Side-chain chemistry at a nanobody interface with a HicA toxin

How does a protein grip a surface where acidic and basic side chains lie among small hydrophobic patches and exposed backbone? Polar groups give up water when they are covered, so they need suitable partners in return. That is the problem posed by this site on a bacterial addiction module toxin of the HicA family.

The target sequence, which may be one domain of the protein: MGLLSGLSYRDIARKLRVAGFEFDRTAKGSHEIWRNKLDGRRTTVPHHPGTLPEGTVRAIIRQAGLSVSEFIDL

The starting binder, a nanobody: EVQLVESGGGLVQPGGSLRLSCAASGFTFSDNLMSWVRQAPGKGLEWIGRISPSGHTSYNPSLKSLVTISRDNSKNTLYLQMNSLRAEDTATYYCATVTPDPNSPKVKYYWGQGTTVTVSS

All structures and outcomes here are computed predictions, and none comes from an experiment. Residues are numbered sequentially along each chain, without an antibody numbering scheme. Mutations are always in the binder, whose three variable loops are CDR1, CDR2 and CDR3. Each step mutates the running best and is compared with it.

1. Q: Binder Arg50, in CDR2, forms salt bridges with target Asp39 and Glu70 and hydrogen-bonds to the Gly65 backbone, while binder Ser54 bonds to target Asp73. What follows from p.Arg50Pro with p.Ser54Asp? A: Predicted affinity decreases sharply, and no reliable bound arrangement emerges. Removing a positive charge and adding a negative one probably suits this acidic patch poorly, and proline may also distort the backbone.

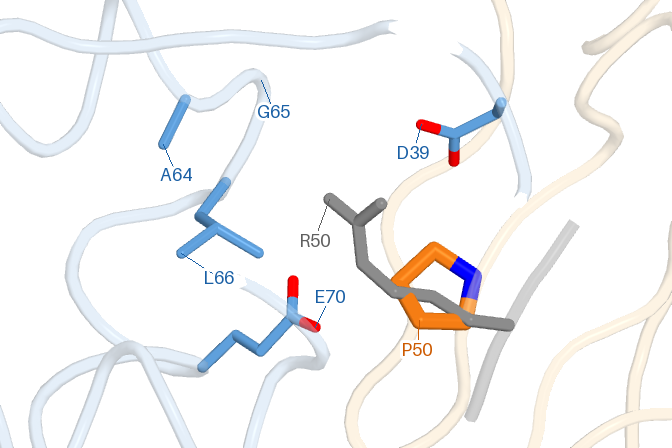
The site of p.Arg50Pro, with the old side chain gray, the new one orange, and target residues including Asp39, Gly65 and Glu70 blue. Throughout, dashed lines are the polar contacts of just the one model drawn; the discussion ignores those that don't recur across predictions.

2. Q: Binder Ser52 in CDR2 hydrogen-bonds to target Asp73, and Val98 in CDR3 rests on target Gly20. How do p.Ser52Tyr and p.Val98Tyr fare? A: The pair is predicted to destabilize the complex greatly. The binder cannot be placed with confidence, so crowding by one or both rings is only an inference.

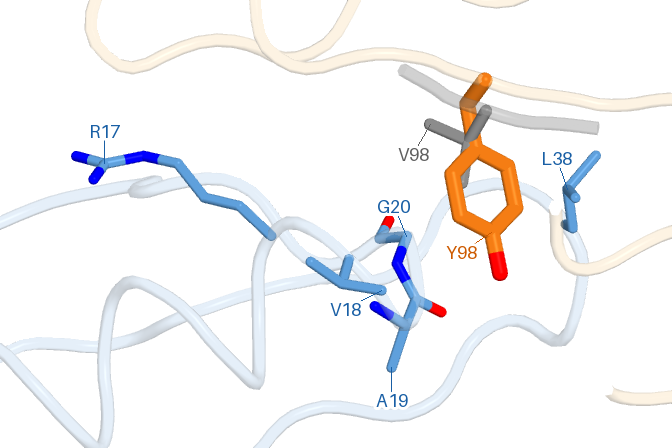
The mutation p.Val98Tyr, with target Arg17, Gly20 and Leu38.

3. Q: Binder Arg50 pairs with target Asp39 and Glu70, and Ser104 in CDR3 bonds through its backbone to target Arg17. What about p.Arg50Lys with p.Ser104Asp? A: This variant is predicted to bind worse. Lys50 reaches target Gly65 and Leu66 but forms neither salt bridge, Asp104 only grazes Arg17, and binder Ser58 loses its bond to Glu70. Lysine may lack the reach of arginine's forked tip, though either mutation could be responsible.

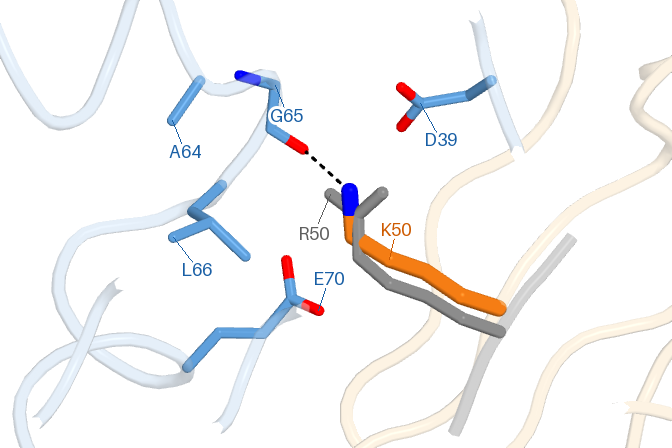
The mutation p.Arg50Lys, with target Asp39, Gly65, Leu66 and Glu70.

4. Q: Binder His56, in CDR2, lies against Ser69, Glu70 and Asp73 on a target helix. What does p.His56Tyr do? A: It is expected to enhance affinity, and it joins the running best. Tyr56 touches the same residues, so the contacts alone do not explain the gain. Its larger ring may cover the helix more fully.

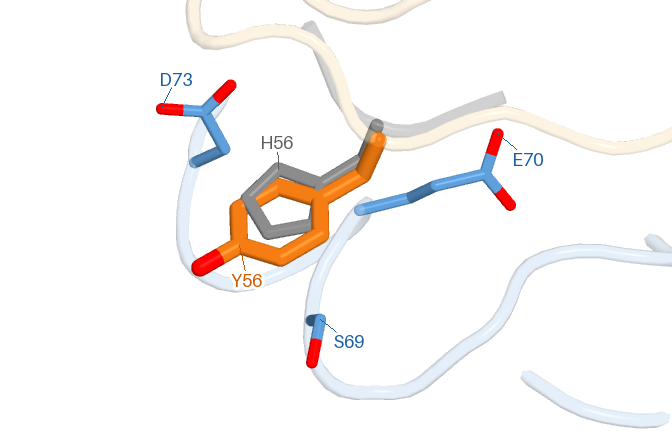
The mutation p.His56Tyr beside target Ser69, Glu70 and Asp73.

5. Q: Binder Pro102, in CDR3, only brushes target Arg17. What comes of p.Pro102Trp? A: Predicted affinity is about the same, and proline stays. The tryptophan finds no lasting partner on the target, suggesting that its large surface faces solvent.

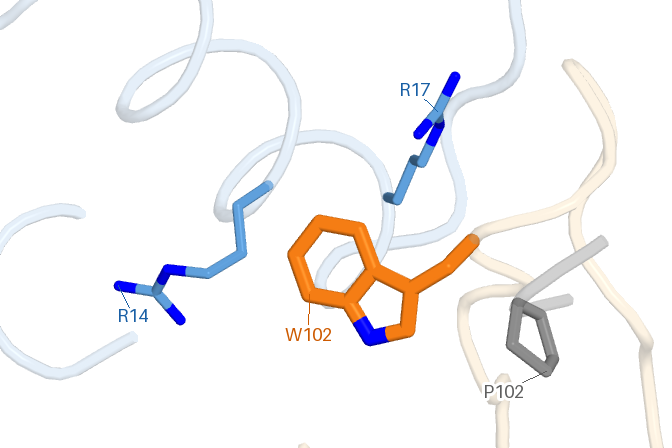
The mutation p.Pro102Trp, with target Arg14 and Arg17.

6. Q: In CDR3, Pro105 lightly touches target Arg17, Glu22 and Phe23, while Lys106 lies against Glu22 and bonds through its backbone to Arg17. How do p.Pro105Asn and p.Lys106Arg compare? A: Together they are predicted to stabilize the complex, and both are carried forward. Asn105 hydrogen-bonds to target Tyr9, meets Trp34 and pairs backbone to backbone with Phe23. Arg106 forms a salt bridge with Glu22, and binder Tyr109 settles onto target Gly20. Replacing proline frees a backbone NH, which may help engage the target strand, but the credit cannot be divided.

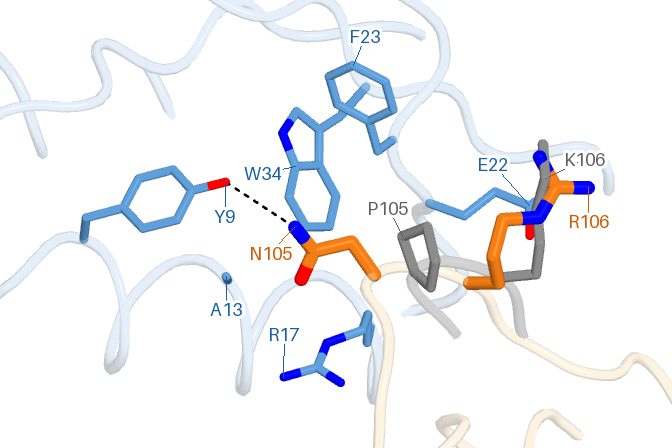
The mutations p.Pro105Asn and p.Lys106Arg, with target Tyr9, Glu22, Phe23 and Trp34.

7. Q: Binder Ser58, in CDR2, hydrogen-bonds to target Glu70. What is the effect of p.Ser58Gly? A: The variant is about level by the score and is not kept. Gly58 scarcely reaches Glu70 and binder Arg50 loses its bridge to target Asp39, while binder Ala96 gains contact with target Leu38. The lost bonds may be worth little more than bonds to water.

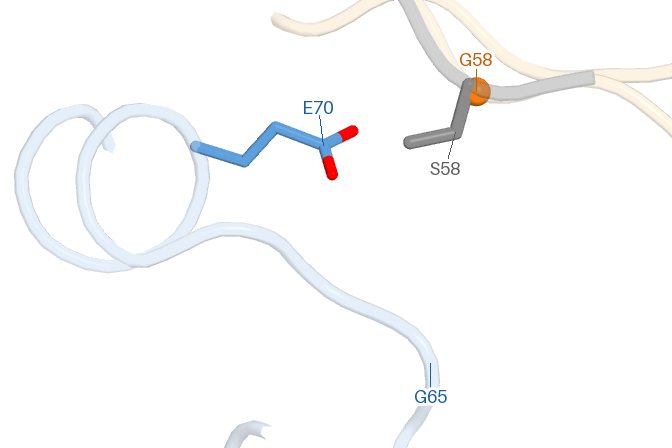
The mutation p.Ser58Gly near target Gly65 and Glu70.

8. Q: Binder Asn105 engages target Tyr9, Phe23 and Trp34. Tyr109, also in CDR3, lies against target Gly20, Lys37 and Leu38, bonding to the backbones of the first two. What happens with p.Asn105Leu and p.Tyr109His? A: Predicted binding hardly changes, and neither is retained. Leu105 rests on Phe23 and keeps the backbone pairing, while His109 touches only Leu38. That pairing may matter more than the lost side-chain hydrogen bonds.

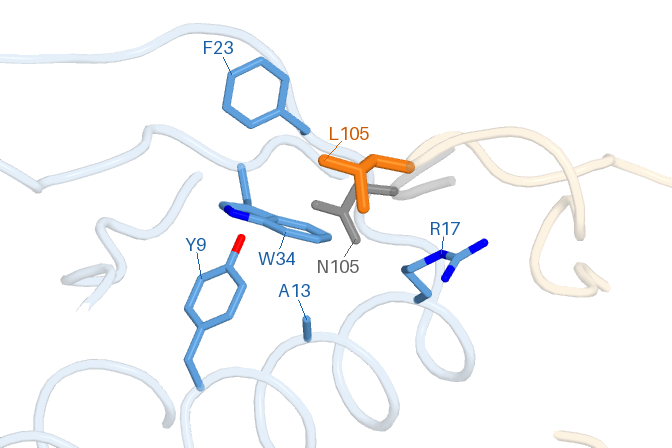
The mutation p.Asn105Leu, with target Tyr9, Phe23 and Trp34.

9. Q: Binder Val107, in CDR3, sits against target Arg17 and Glu22, with a backbone bond to the latter, and Tyr109 spans target Gly20, Lys37 and Leu38. Where do p.Val107Asn and p.Tyr109Leu lead? A: Predicted affinity decreases. Asn107 merely skims Arg17, Leu109 keeps only Leu38, and binder Asn105 loses its Phe23 pairing and Trp34 contact. Binder Pro100 also leaves Arg17, suggesting that much of the loop shifts.

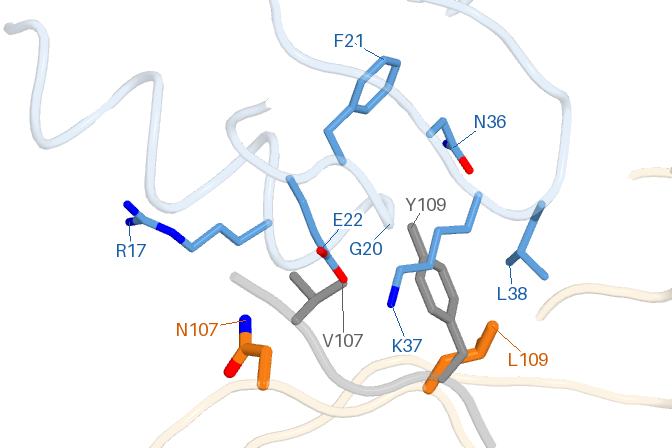
The mutations p.Val107Asn and p.Tyr109Leu, with target Arg17, Glu22, Lys37 and Leu38.

10. Q: Binder Arg50 links target Asp39, Gly65 and Glu70. What does p.Arg50Tyr do alone? A: It is expected to reduce affinity. Tyr50 hydrogen-bonds to Glu70 and touches target Arg41, but the salt bridges are gone, and binder Trp47 and Ser52 lose target Leu38 and Asp73, respectively. A neutral ring seems a poor substitute for arginine among these carboxylates.

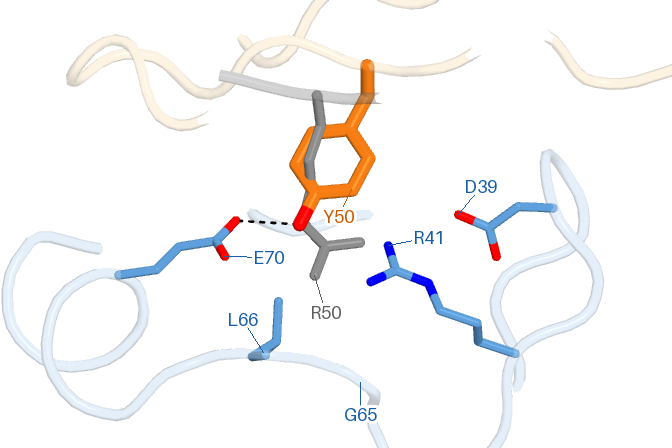
The mutation p.Arg50Tyr, with target Asp39, Arg41 and Glu70.

11. Q: Binder Ser52 bonds to target Asp73, and Tyr109 to the target backbone at Gly20 and Lys37. What of p.Ser52Arg with p.Tyr109Leu? A: The variant is far inferior by the score. Arg52 meets target Glu70 and forms a salt bridge with Asp73, yet binder Ser54 loses its bonds to Asp73 and binder Tyr56 leaves target Ser69. Leu109 touches only target Leu38. A new ion pair may not repay the displacement of its neighbours.

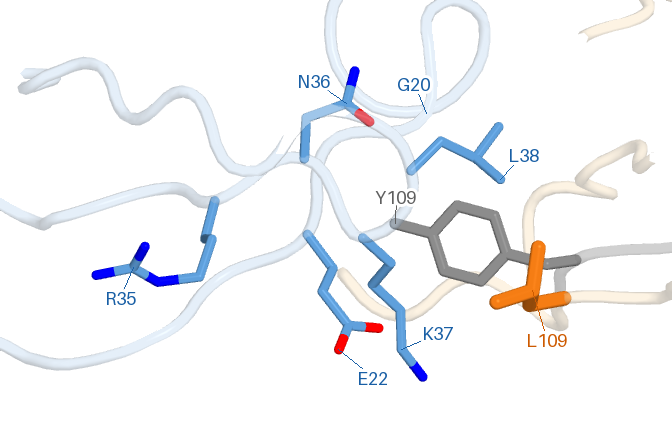
The mutation p.Tyr109Leu beside target Gly20, Lys37 and Leu38.

12. Q: With binder Asn105 bonded to target Tyr9 and Phe23, and Tyr109 to target Gly20 and Lys37, how do p.Asn105Val and p.Tyr109Glu fare? A: They are predicted to destabilize the complex. Glu109 gains a salt bridge with Lys37 but drops the bonds to target backbone, and Val105 makes only glancing contacts. Valine has a backbone NH, so its branching near the main chain may be what hinders the Phe23 pairing, though its effect is not isolated.

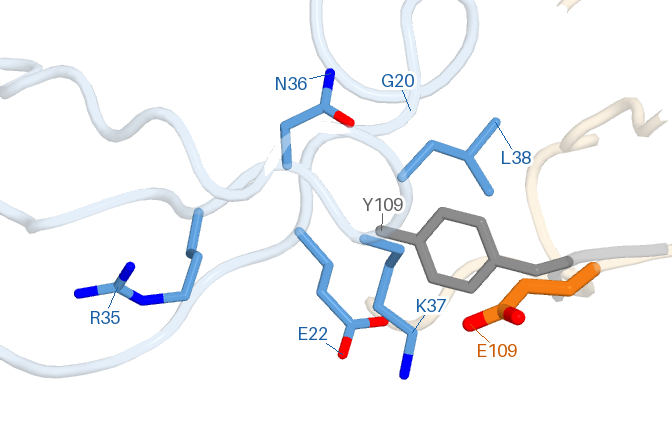
The mutation p.Tyr109Glu, with target Gly20, Glu22, Lys37 and Leu38.

13. Q: Binder Arg50 pairs with target Asp39 and Glu70, and Tyr56 covers target Ser69, Glu70 and Asp73. What results from p.Arg50Asp and p.Tyr56Asn? A: The design is predicted to bind far worse, with no dependable placement on the target. Repulsion between carboxylates is a likely cause, perhaps compounded by losing the ring.

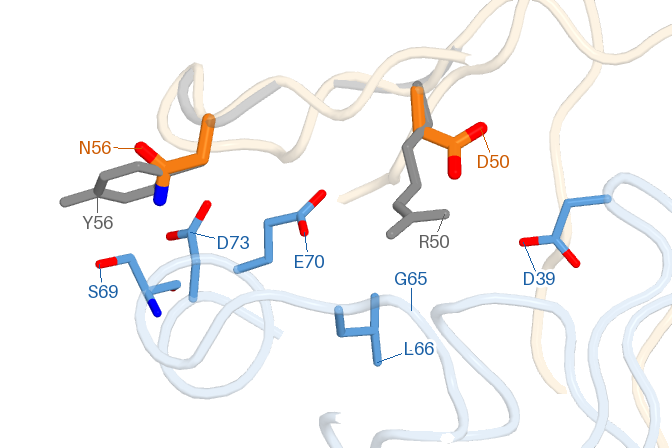
The mutations p.Arg50Asp and p.Tyr56Asn laid onto the earlier design's pose, with target Asp39, Ser69, Glu70 and Asp73.

14. Q: Binder Ser58 bonds to target Glu70, and Tyr109 contacts target Gly20, Lys37 and Leu38. What if p.Ser58Gly and p.Tyr109His are combined? A: Predicted affinity is essentially unchanged, and the running best stands. Gly58 hardly touches Glu70, and His109 retains just Leu38. Leucine keeps that contact too, so it does not explain why the histidine variants fare better. The flat ring or the accompanying mutations may make the difference.

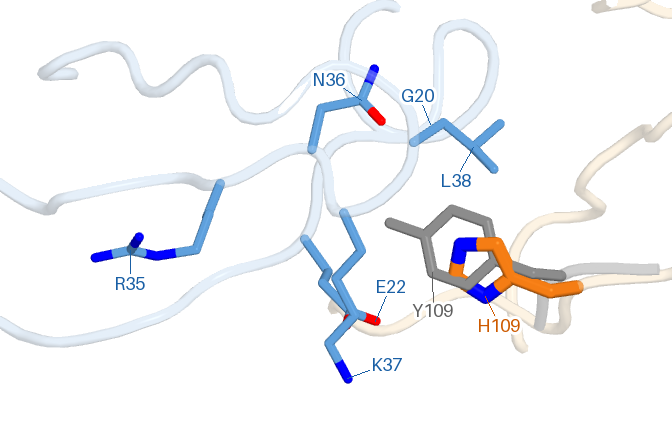
The mutation p.Tyr109His near target Gly20, Lys37 and Leu38.

15. Q: Binder Ser52 bonds to target Asp73, and Arg106 pairs with target Glu22. What do p.Ser52Gly and p.Arg106Gly bring? A: Predicted affinity decreases steeply. Gly52 has no stable contact, and Gly106 only faint ones. Binder Leu33 also leaves target Ala19, and binder Asn105 loses its backbone pairing. Added flexibility may loosen both loops.

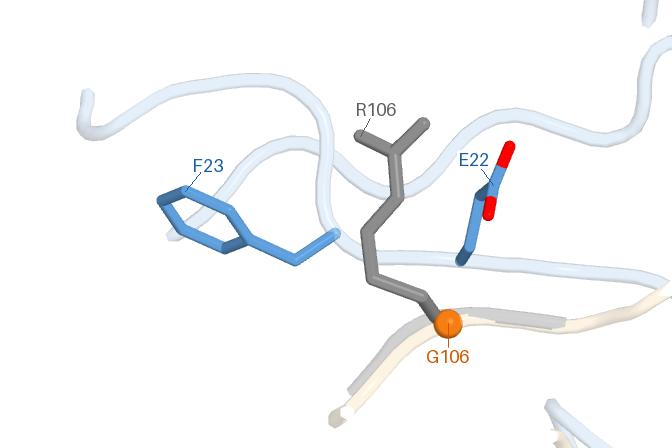
The mutation p.Arg106Gly, with target Glu22 and Phe23.

16. Q: Binder Leu33, in CDR1, nestles against target Ala19 and Leu74. How does p.Leu33Asn compare? A: It is inferior by the score. Asn33 barely reaches that patch, and binder Ser52, Ser54 and Ser58 lose contacts with the target's acidic helix. Asparagine is close to leucine in size, so lost hydrophobic character is the likely cost.

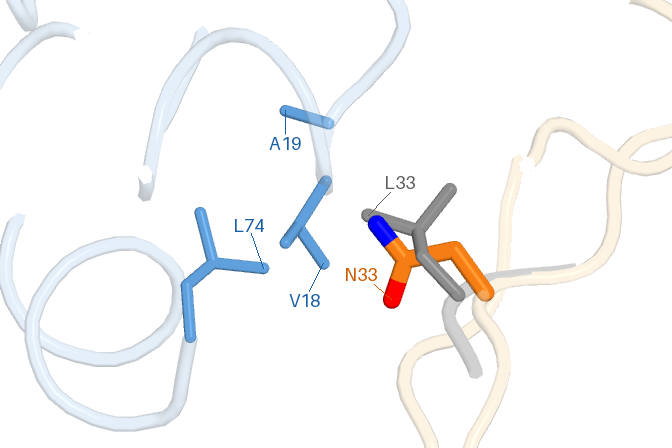
The mutation p.Leu33Asn beside target Val18, Ala19 and Leu74.

17. Q: Binder Ser58 bonds to target Glu70, and Val98 rests on target Gly20. What follows from p.Ser58Gly with p.Val98Gly? A: The variant is predicted to bind better and becomes the running best. Neither glycine makes much contact. Binder Tyr109 gains target Glu22, while binder Arg50 loses its bridge to target Asp39 and Ser52 lets go of target Asp73. These contacts do not readily explain the gain. Since p.Ser58Gly alone is neutral, removing the valine may let CDR3 settle, by itself or in combination.

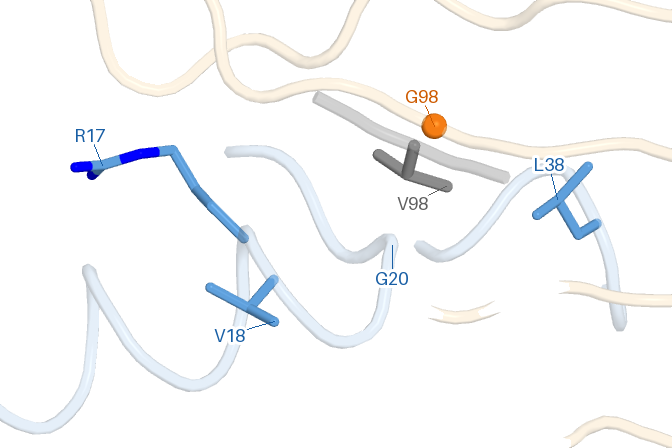
The mutation p.Val98Gly, with target Arg17, Gly20 and Leu38.

18. Q: Binder Ser52 now only grazes target Glu70, and Arg106 hydrogen-bonds to the backbone of target Phe23. What about p.Ser52Val with p.Arg106Trp? A: They are expected to reduce affinity greatly. Val52 contacts target Glu70 and Leu74, but Trp106 scarcely meets the target, binder Asn105 loses target Tyr9, and binder Tyr109 loses target Glu22. The rigid indole may fit poorly beside the polar strand, and valine may disturb CDR2.

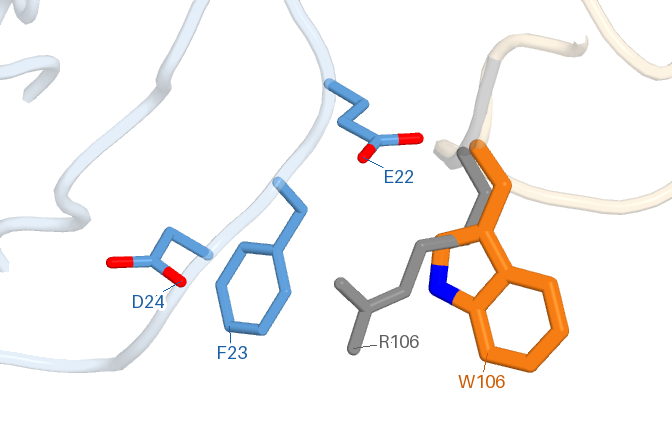
The mutation p.Arg106Trp, with target Glu22, Phe23 and Asp24.

The best design overall is that of step 17: EVQLVESGGGLVQPGGSLRLSCAASGFTFSDNLMSWVRQAPGKGLEWIGRISPSGYTGYNPSLKSLVTISRDNSKNTLYLQMNSLRAEDTATYYCATGTPDPNSNRVKYYWGQGTTVTVSS

It carries p.His56Tyr, p.Ser58Gly, p.Val98Gly, p.Pro105Asn and p.Lys106Arg. It is predicted to bind far better than the start, and its interface is modelled with confidence.

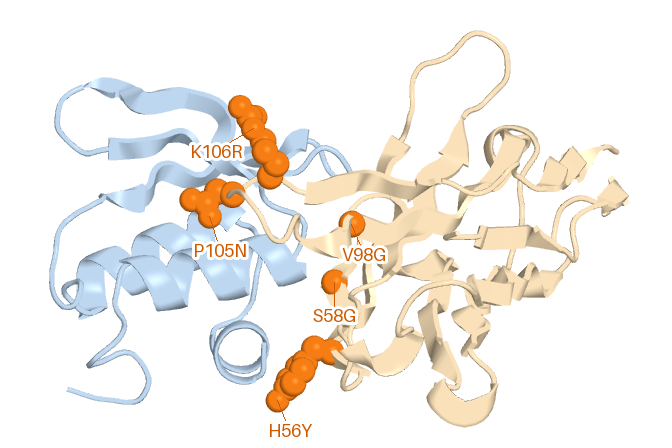
The whole final complex, with the target pale blue, the binder pale orange, and side chains that differ from the start as orange spheres.

What, then, does this target want? At its acidic helix, the predictions favor binder Arg50 to pair with target Glu70, and Tyr56 to cover the helix. They also favor serine at binder positions 52 and 54, although both are changed only alongside other mutations. Against target Ala19, they favor the hydrophobic binder Leu33. Framework Trp47 and Trp111 contact target Asp39 and Leu38 but are never varied.

Along the target strand at Glu22 and Phe23, the predictions favor a CDR3 that makes backbone hydrogen bonds, with Asn105, Arg106 and a nonpolar Val107, followed by a ring at 109. Leucine at 105 and histidine at 109 appear tolerated. Glycines at binder positions 58 and 98 are favored together, while bulk at 102 adds nothing evident.

The predictions argue against replacing binder Arg50 or making position 33 polar. Less directly, they argue against acidic residues facing the acidic helix, bulk or glycine at 52 and glycine or tryptophan at 106, and new salt bridges that come at the expense of the surrounding fit.